# Nanobody design against the bacteriocin immunity protein of Pediococcus argentinicus

Target, bacteriocin immunity protein: MTKRAAALLKKMDNVLENEDIRDNERQILEASKKELVKSGNDLREAAQLESILRPYALKQSLSKPMGLFYNDLGSQYGNRRGTFIFPMF

Starting nanobody, numbered sequentially along the chain: QVQLQESGGGLVQPGGSLRLSCAASGSFNTPDSVGWYRQAPGKQREQVATIFTIYLMIYADSVKGRFTISRDNAKNTVYLQMNSLKPEDTAVYYCNADSLRSWHSVSDSWGQGTQVTVSS

Folding the sequences together gives this model.
């Protein structure tokens, strides 16, 4: 497991310890954590997790801890997922 | 635009079973997620079950082990199998679908709802 993957896992564990996250958010994070531990593929798991959480974020329906985690996830992995984001002109 | 039609609601005795269907039509791509929500009179709408992928389904604690969400992509339909029904499951059940339209936009579609009544 890479240093970056281990850092993501630690962040996920920290969020899972927070009692303020919603039950649906806990289930999403636990499933992603299982796959990350199994595969070590943090790029794939971050991309999947971002995709699952983005609709909730756009609707402003994430809990505070999950919102912070989501923003950090985007900051750490936004350019590493091979996704190309441009302003539309 | 995606249109959602729920069906399968009704009156059932405690311990009984129902299967709800959420059929999607219109300008339709496969949604990123499809969920069932319910609202009892005087209560806030609550999440019941959501399917994201064939490996990721989430459930409210109150329905785990009794309800199963599934998807049939060939029919563009999501099902909620509800077993061991209890009076507290009485509510209007709504289907919701989320589709990412772009990086910054999500399409959020809701059905009209179907009544489930569990009467002792």
């Amino acid at each position: 497991m890479t240093k970056r993957a281990a850092a993501l896992l630690k962040k996920m564990d920290n969020v899972l310890e927070n009692e303020d996250i919603r039950d649906n958010e806990r289930q999403i994070l636990e499933a992603s954590k299982k796959e990350l531990v199994k595969s070590g593929n943090d790029l794939r798991e971050a991309a999947q997790l971002e995709s699952i959480l983005r609709p909730y974020a756009l609707k402003q329906s994430l809990s505070k801890p999950m919102g912070l985690f989501y923003n950090d996830l985007g900051s750490q992995y936004g350019n590493r997922r091979g996704t190309f984001i441009f302003p539309m002109f | 635009q995606v249109q959602l039609q729920e069906s399968g609601g009704g009156l059932v005795q405690p311990g009984g079973s129902l299967r709800l269907s959420c059929a999607a039509s219109g300008s339709f791509n496969t949604p990123d997620s499809v969920g069932w929500y319910r609202q009892a009179p005087g209560k806030q709408r609550e999440q019941v079950a959501t399917i994201f992928t064939i490996y990721l389904m989430i459930y409210a604690d109150s329905v785990k082990g009794r309800f199963t969400i599934s998807r049939d992509n060939a029919k563009n339909t999501v099902y909620l199998q509800m077993n061991s029904l209890k009076p507290e499951d009485t509510a209007v059940y709504y289907c919701n679908a989320d589709s990412l339209r772009s990086w910054h936009s999500v399409s959020d579609s809701w059905g009209q709802g179907t009544q489930v009544t569990v009467s002792s």

All structures and binding outcomes here come from computational predictions, not measurements.

## F52D + L56F + L100Q + D108T

With these four mutations, the modelled interaction gets weaker than in the starting baseline. No reliable pose emerges, so only the old contacts offer clues. Binder F52 originally rests on target I28, I52 and Y56, a hydrophobic patch where aspartate would probably be costly to bury. Binder L100, which lies against target R54 and P55, also turns polar and may share the blame.

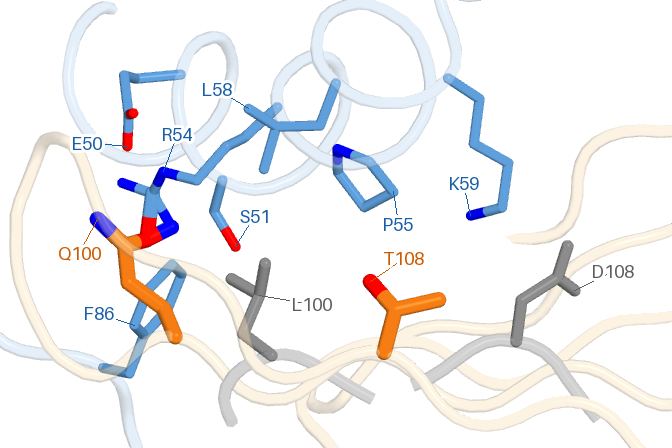
L100Q + D108T near target R54, P55 and K59, with old side chains gray, new ones orange and target residues blue. Only one of the repeated predictions is pictured each time, with dashes for its possible hydrogen bonds; the text counts only contacts that most of the models share.

## D32N

The modelled interface improves greatly with D32N, which enters the baseline. In CDR1, D32 has no consistent partner, whereas N32 hydrogen-bonds to target S51, including its backbone, and lies against P55. The amide can donate a hydrogen bond and removes a charge beside uncharged residues, either of which could explain the gain. The pose also shifts, bringing binder L56 onto target I52.

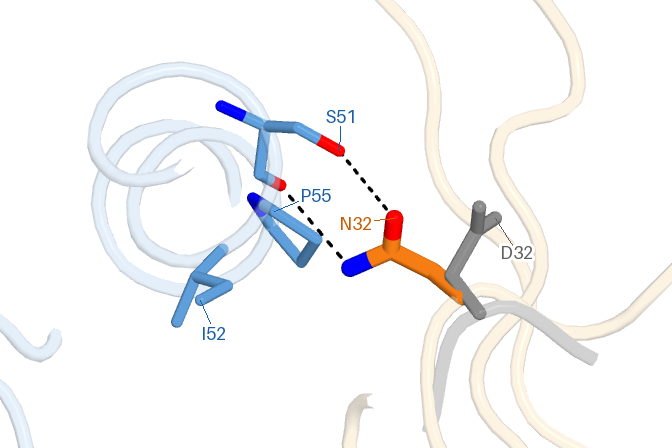
D32N beside target S51, I52 and P55.

## L56V + I58D + Y59F + S105A

This combination is strongly disfavored by the calculation, and its placement is uncertain. In the baseline, binder L56 meets target I52, while binder I58 lies along target N24 and Q27. Shortening one and charging the other plausibly undermines CDR2 packing. Binder Y59 bonds to target Q27 through its backbone, which phenylalanine could also do.

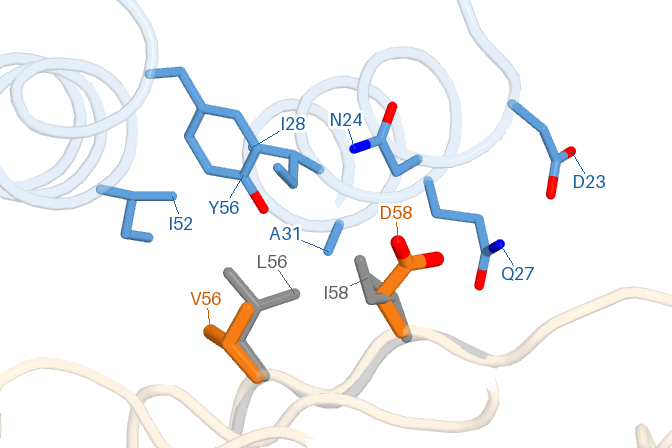
L56V + I58D laid onto the earlier pose, near target N24, Q27 and I52.

## T53Y + M57Y + I58H

The modelled interface deteriorates sharply with these CDR2 mutations, leaving no dependable pose. Binder T53 and M57 only graze target Q48 and Q27, respectively, in the baseline. The tyrosines may be hard to accommodate, or histidine may be a poor substitute for binder I58 against target N24 and Q27.

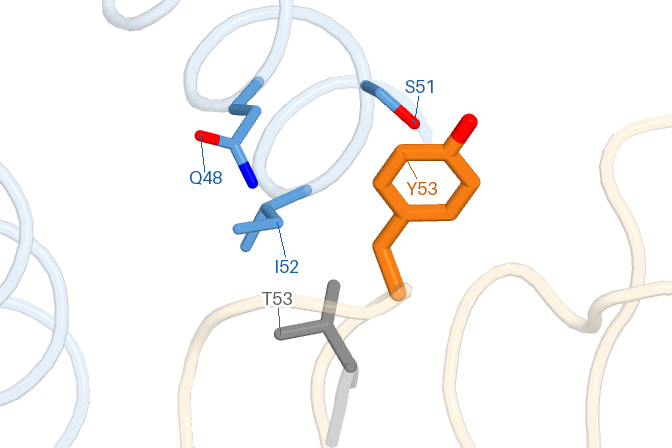
T53Y laid onto the earlier pose, beside target Q48, S51 and I52.

## L56F + L100E + S105M

Together these make the modelled interaction much weaker. The new contacts cannot be assigned with confidence. Phenylalanine may fit poorly where binder L56 meets target I52. Glutamate at binder position 100 could in principle pair with target R54, but would sacrifice leucine's nonpolar surface against R54 and P55.

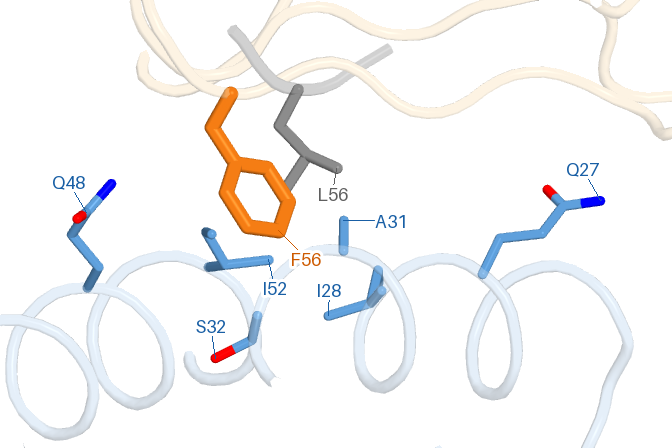
L56F near target I28, A31 and I52.

## T53V + Y59R + S105N

The calculation heavily disfavors this design and finds no convincing pose. Baseline T53 and S105 merely brush target Q48 and L58, and the bond from binder Y59 to target Q27 uses backbone atoms. These contacts do not explain so large a loss.

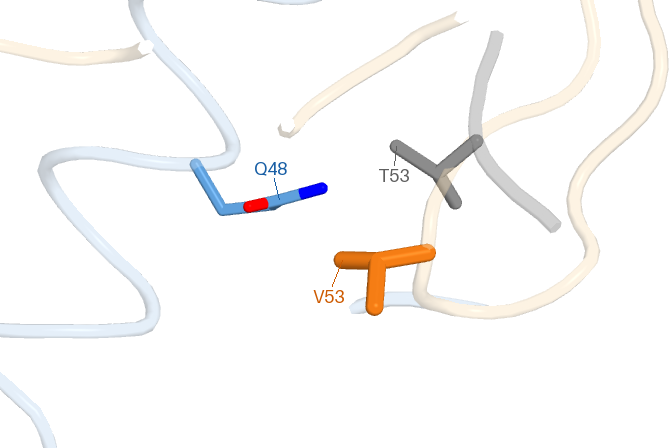
T53V beside target Q48.

## N32Q

The modelled interaction is essentially unchanged by N32Q, so the baseline keeps N32. Glutamine retains a hydrogen bond to target S51 and contact with P55 but loses the bond to the S51 backbone. That bond thus seems dispensable, with either neutral amide suiting the site.

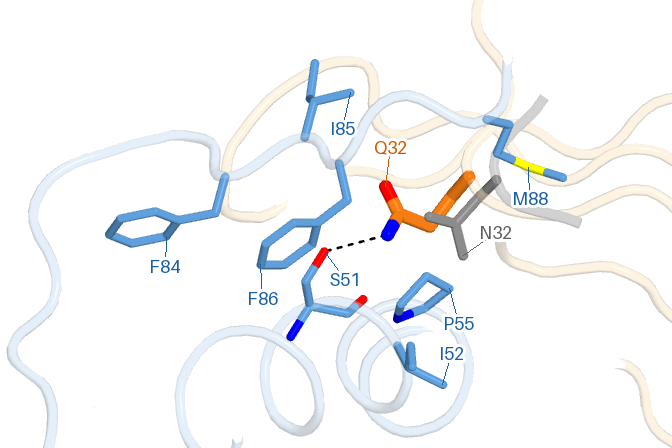
N32Q near target S51, P55 and F86.

## N29S + P31I + M57T + D98V

This set improves the modelled interface and becomes the baseline. Where binder P31 had no lasting contact, I31 nestles against M88 and F89 in the target's C-terminal loop, and binder A24, F28 and V34 also reach F89. In CDR3, D98V trades a salt bridge with target K59 for packing against P55.

Binder S29 stays out of steady contact, and T57 only skims target Q27. Added hydrophobic burial is the likely benefit, although no mutation is isolated.

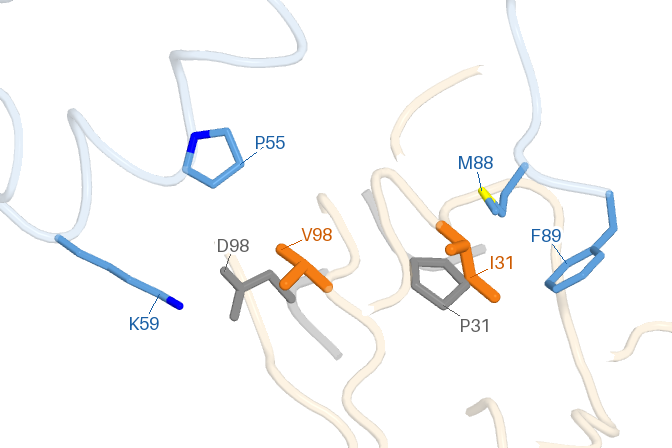
P31I + D98V with target P55, K59, M88 and F89.

## I31A + F52D + L56V + S105R

A far weaker modelled interaction follows, with no trustworthy pose. Several hydrophobic contacts are at stake: binder I31 on target M88 and F89, binder F52 on target I28, I52 and Y56, and binder L56 on target I28, A31 and I52. Shrinking or charging these side chains probably strips away much of that packing.

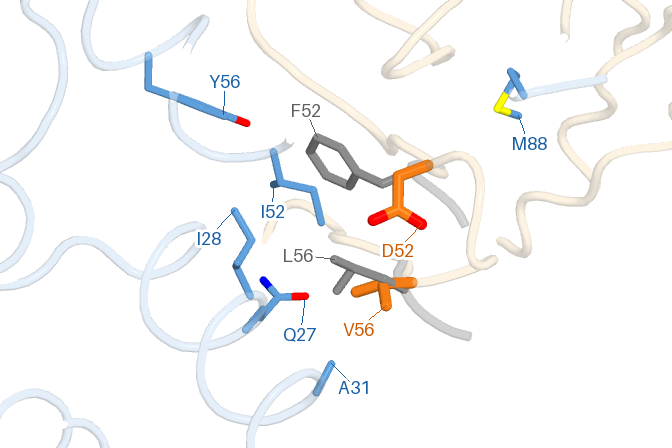
F52D + L56V laid onto the earlier pose, near target I28, A31, I52 and Y56.

## Y55E

The calculation is about indifferent to Y55E, which is not carried forward. Binder Y55 lies against target E35 and Q48 and hydrogen-bonds to E45 and Q48. Glutamate instead forms a salt bridge with target K34 in a shifted pose, where binder I31 loses target M88 and binder S29 gains a backbone bond to target F86. The gains and losses appear to cancel.

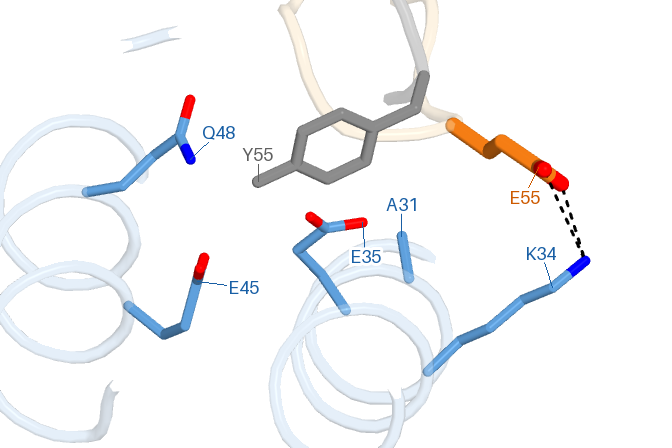
Y55E among target K34, E35, E45 and Q48.

## F28I + T30G + W103R

The modelled interaction gets stronger, and all three mutations join the baseline. The contacts do not show why. Binder I28 keeps little of phenylalanine's contact with target F89, and binder position 30 has no steady partner before or after. Binder R103 replaces tryptophan's packing against target R54 with a positive charge near R54 and R81, normally a repulsive arrangement.

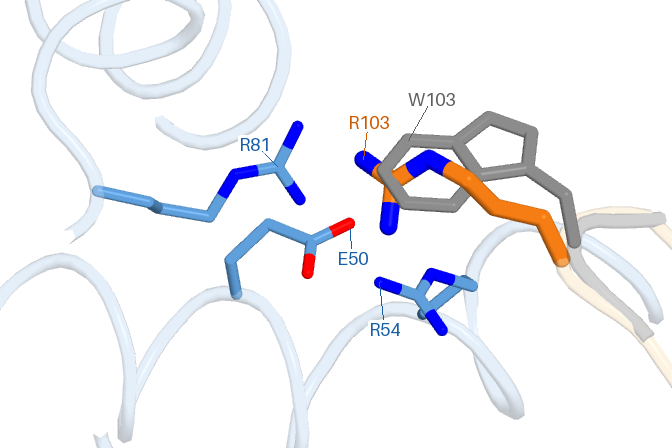
W103R near target E50, R54 and R81.

## S33D + I54N + H104D

These mutations leave the modelled interface about level, and the baseline stands. Each turns a marginal or absent contact into a polar one: binder D33 hydrogen-bonds to target Y56, binder N54 does so to target Q48, and binder D104 forms a salt bridge with target R54. The cost of taking polar groups out of water may offset the new bonds.

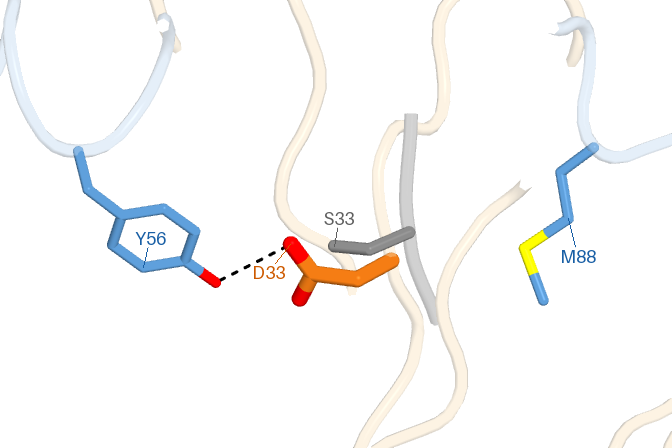
S33D with target Y56 and M88.

## Y59N + S105T + D108I

Here the modelled interface deteriorates severely. Binder N59 preserves the backbone bond to target Q27, and binder T105 remains at the fringe of target L58. Binder D108, however, forms a salt bridge with target K59 in this baseline, and isoleucine offers only packing in return. Binder F52 also loses target I28 and Y56. Either the missing charge pair or the loosened hydrophobic patch could account for the decline.

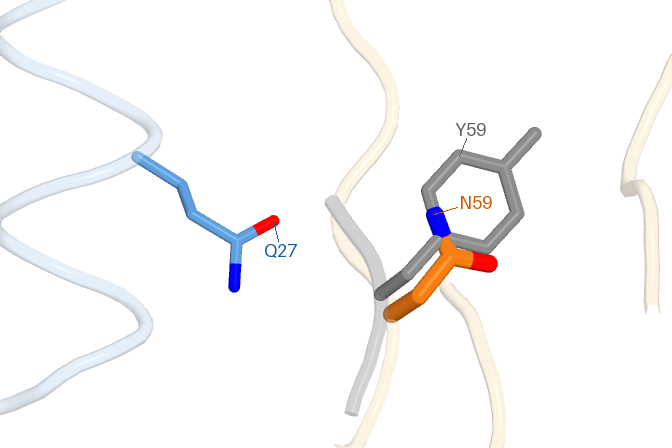
Y59N beside target Q27.

## T53A + L100W + V106P

This trio is strongly disfavored by the calculation. Binder A53 gains contacts with target F86, P87 and M88, but L100W moves from target P55 to R54, and V106P gives up target K59. Binder F52 also parts from target I28. Tryptophan's bulk or proline's backbone constraint may unsettle CDR3 on the target helix.

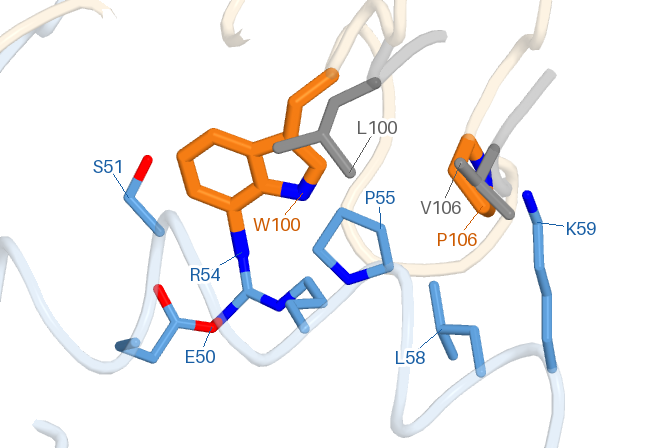
V106P + L100W along target R54, P55, L58 and K59.

## N32F + I51V + V98P

The modelled interaction weakens greatly with this group. Binder F32 still touches target S51 but cannot supply the amide's hydrogen bonds, and the shorter binder V51 nearly loses target M88. Binder P98 stays on target P55, while binder L100 leaves it and binder F52 loses target Y56. The spread of losses suggests a generally poorer fit.

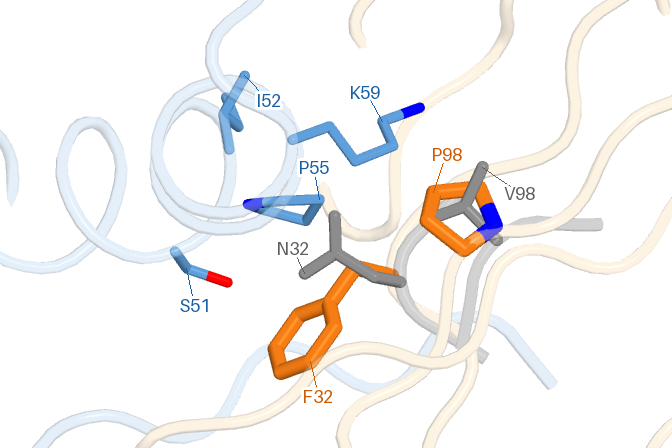
N32F + V98P near target S51, I52, P55 and K59.

## T53F + I54N

This pair is favored by the calculation and forms the new baseline. Binder T53 scarcely reaches target Q48 and M88, whereas F53 spans the target's helical Q48, S51 and I52 and its loop residues F86 and M88. Binder N54 adds a hydrogen bond to target Q48.

That bond also appeared in an earlier design with no net gain, so F53 is the likelier contributor, though it is not tested alone. The earlier loss with T53Y may reflect its hydroxyl, its companion mutations or the different baseline.

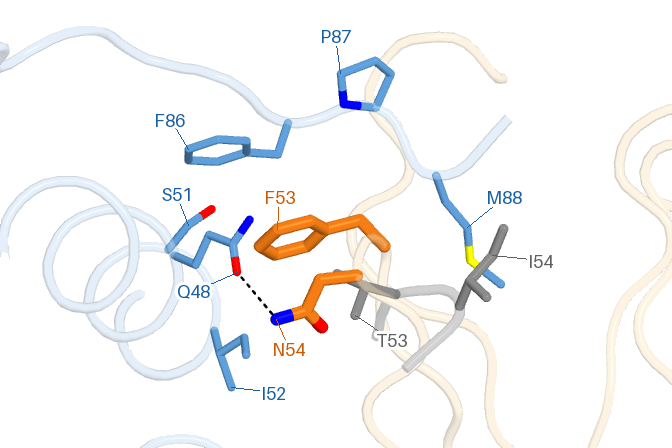
T53F + I54N with target Q48, S51, I52, F86 and M88.

## V34M + Y55G + H104D + V106A

The modelled interface holds roughly steady, and the baseline is retained. V34M swaps target M88 for F89, while V106A keeps target P55 but loses L58 and K59. Binder Y55 has no stable contact in this baseline, and binder position 104 remains peripheral. New packing elsewhere on target F84 and F89 may compensate for the smaller alanine.

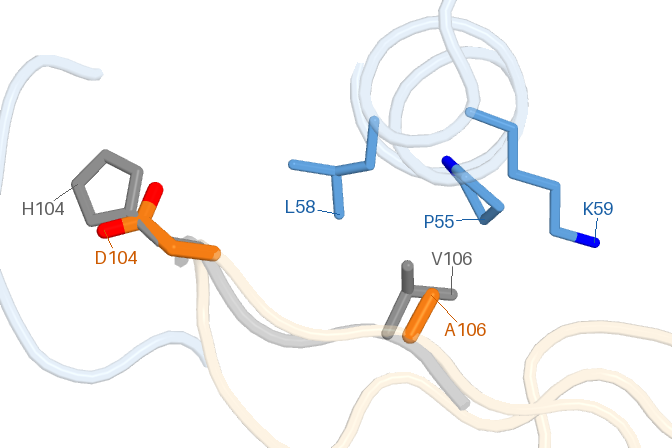
V106A + H104D near target P55, L58 and K59.

## V98S + R101D + R103N

These CDR3 mutations make little difference to the modelled interaction and are not kept. Binder S98 gives up valine's contact with target P55, binder N103 loses arginine's contact with target G82, and binder position 101 still just grazes target I85. Those contacts appear to contribute little.

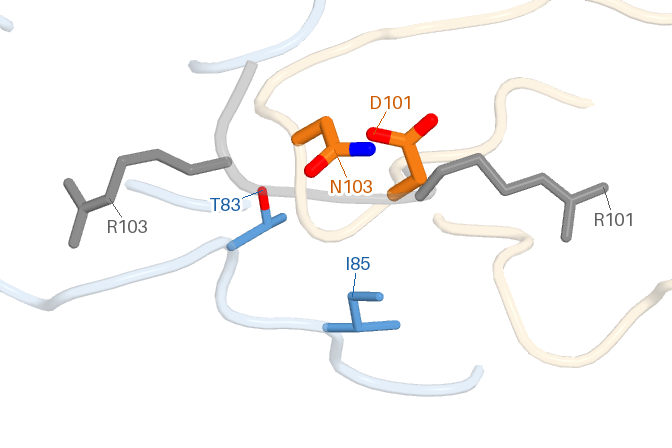
R103N + R101D near target T83 and I85, with the old binder laid onto the new pose.

## S29N + F52W

Neither favored nor disfavored to any real degree by the calculation, this pair leaves the baseline in place. Binder W52 covers target I28, I52 and Y56 as phenylalanine does, suggesting that the patch accepts either aromatic. Binder position 29 remains marginal beside target P87. Binder N32 loses its hydrogen bonds to target S51, perhaps offset by binder L100 settling against that serine.

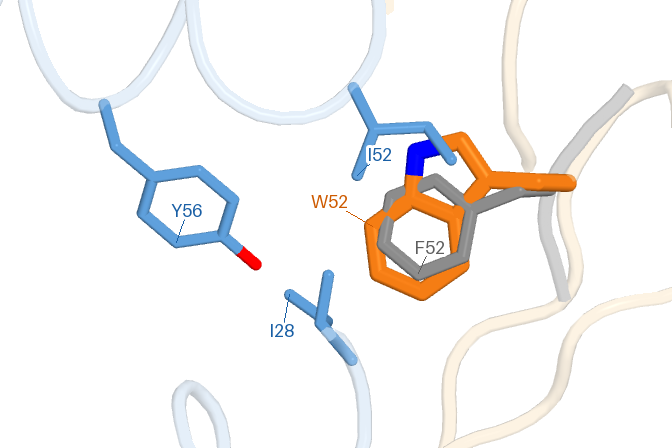
F52W against target I28, I52 and Y56.

## The mutations carried forward

The best design combines F28I + N29S + T30G + P31I + D32N + T53F + I54N + M57T + D98V + W103R. Its modelled interaction is far stronger than that of the starting nanobody, and its interface is predicted with confidence.

Final sequence: QVQLQESGGGLVQPGGSLRLSCAASGSISGINSVGWYRQAPGKQREQVATIFFNYLTIYADSVKGRFTISRDNAKNTVYLQMNSLKPEDTAVYYCNAVSLRSRHSVSDSWGQGTQVTVSS

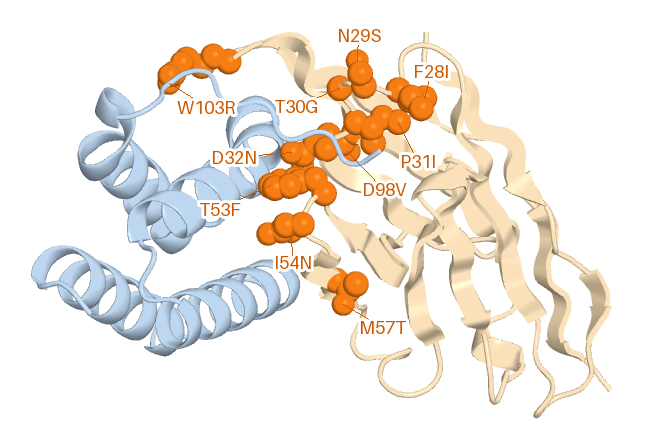
The final complex, with the target pale blue, the binder pale orange and side chains that differ from the start as orange spheres.

## What the predictions favor against this target

The predictions favor hydrophobic coverage of the target's helical surface and C-terminal loop. An aromatic at binder position 52 covers target I28, I52 and Y56, with binder L56 alongside on target I28 and A31. Binder F53 links the helical surface to target F86 and M88, and binder I31 engages target M88 and F89.

The clearest single preference is for a neutral amide over aspartate at binder position 32, beside target S51, although its individual hydrogen bonds can be lost. Other polar contacts join binder N54 to target Q48, the backbone of binder Y59 to target Q27, and binder D108 to target K59. Aliphatic binder L100 and V106 cover the region around target P55, while binder positions 55, 101 and 104 appear tolerant of change.

The calculations argue against aspartate at binder position 52, phenylalanine at 32, proline at 98 or 106, and the tested replacements of binder L56, I58, Y59, L100 and D108. Each of these warnings rests on combined mutations, so individual blame is uncertain. Extra hydrogen bonds and salt bridges at the rim do not reliably strengthen predicted binding.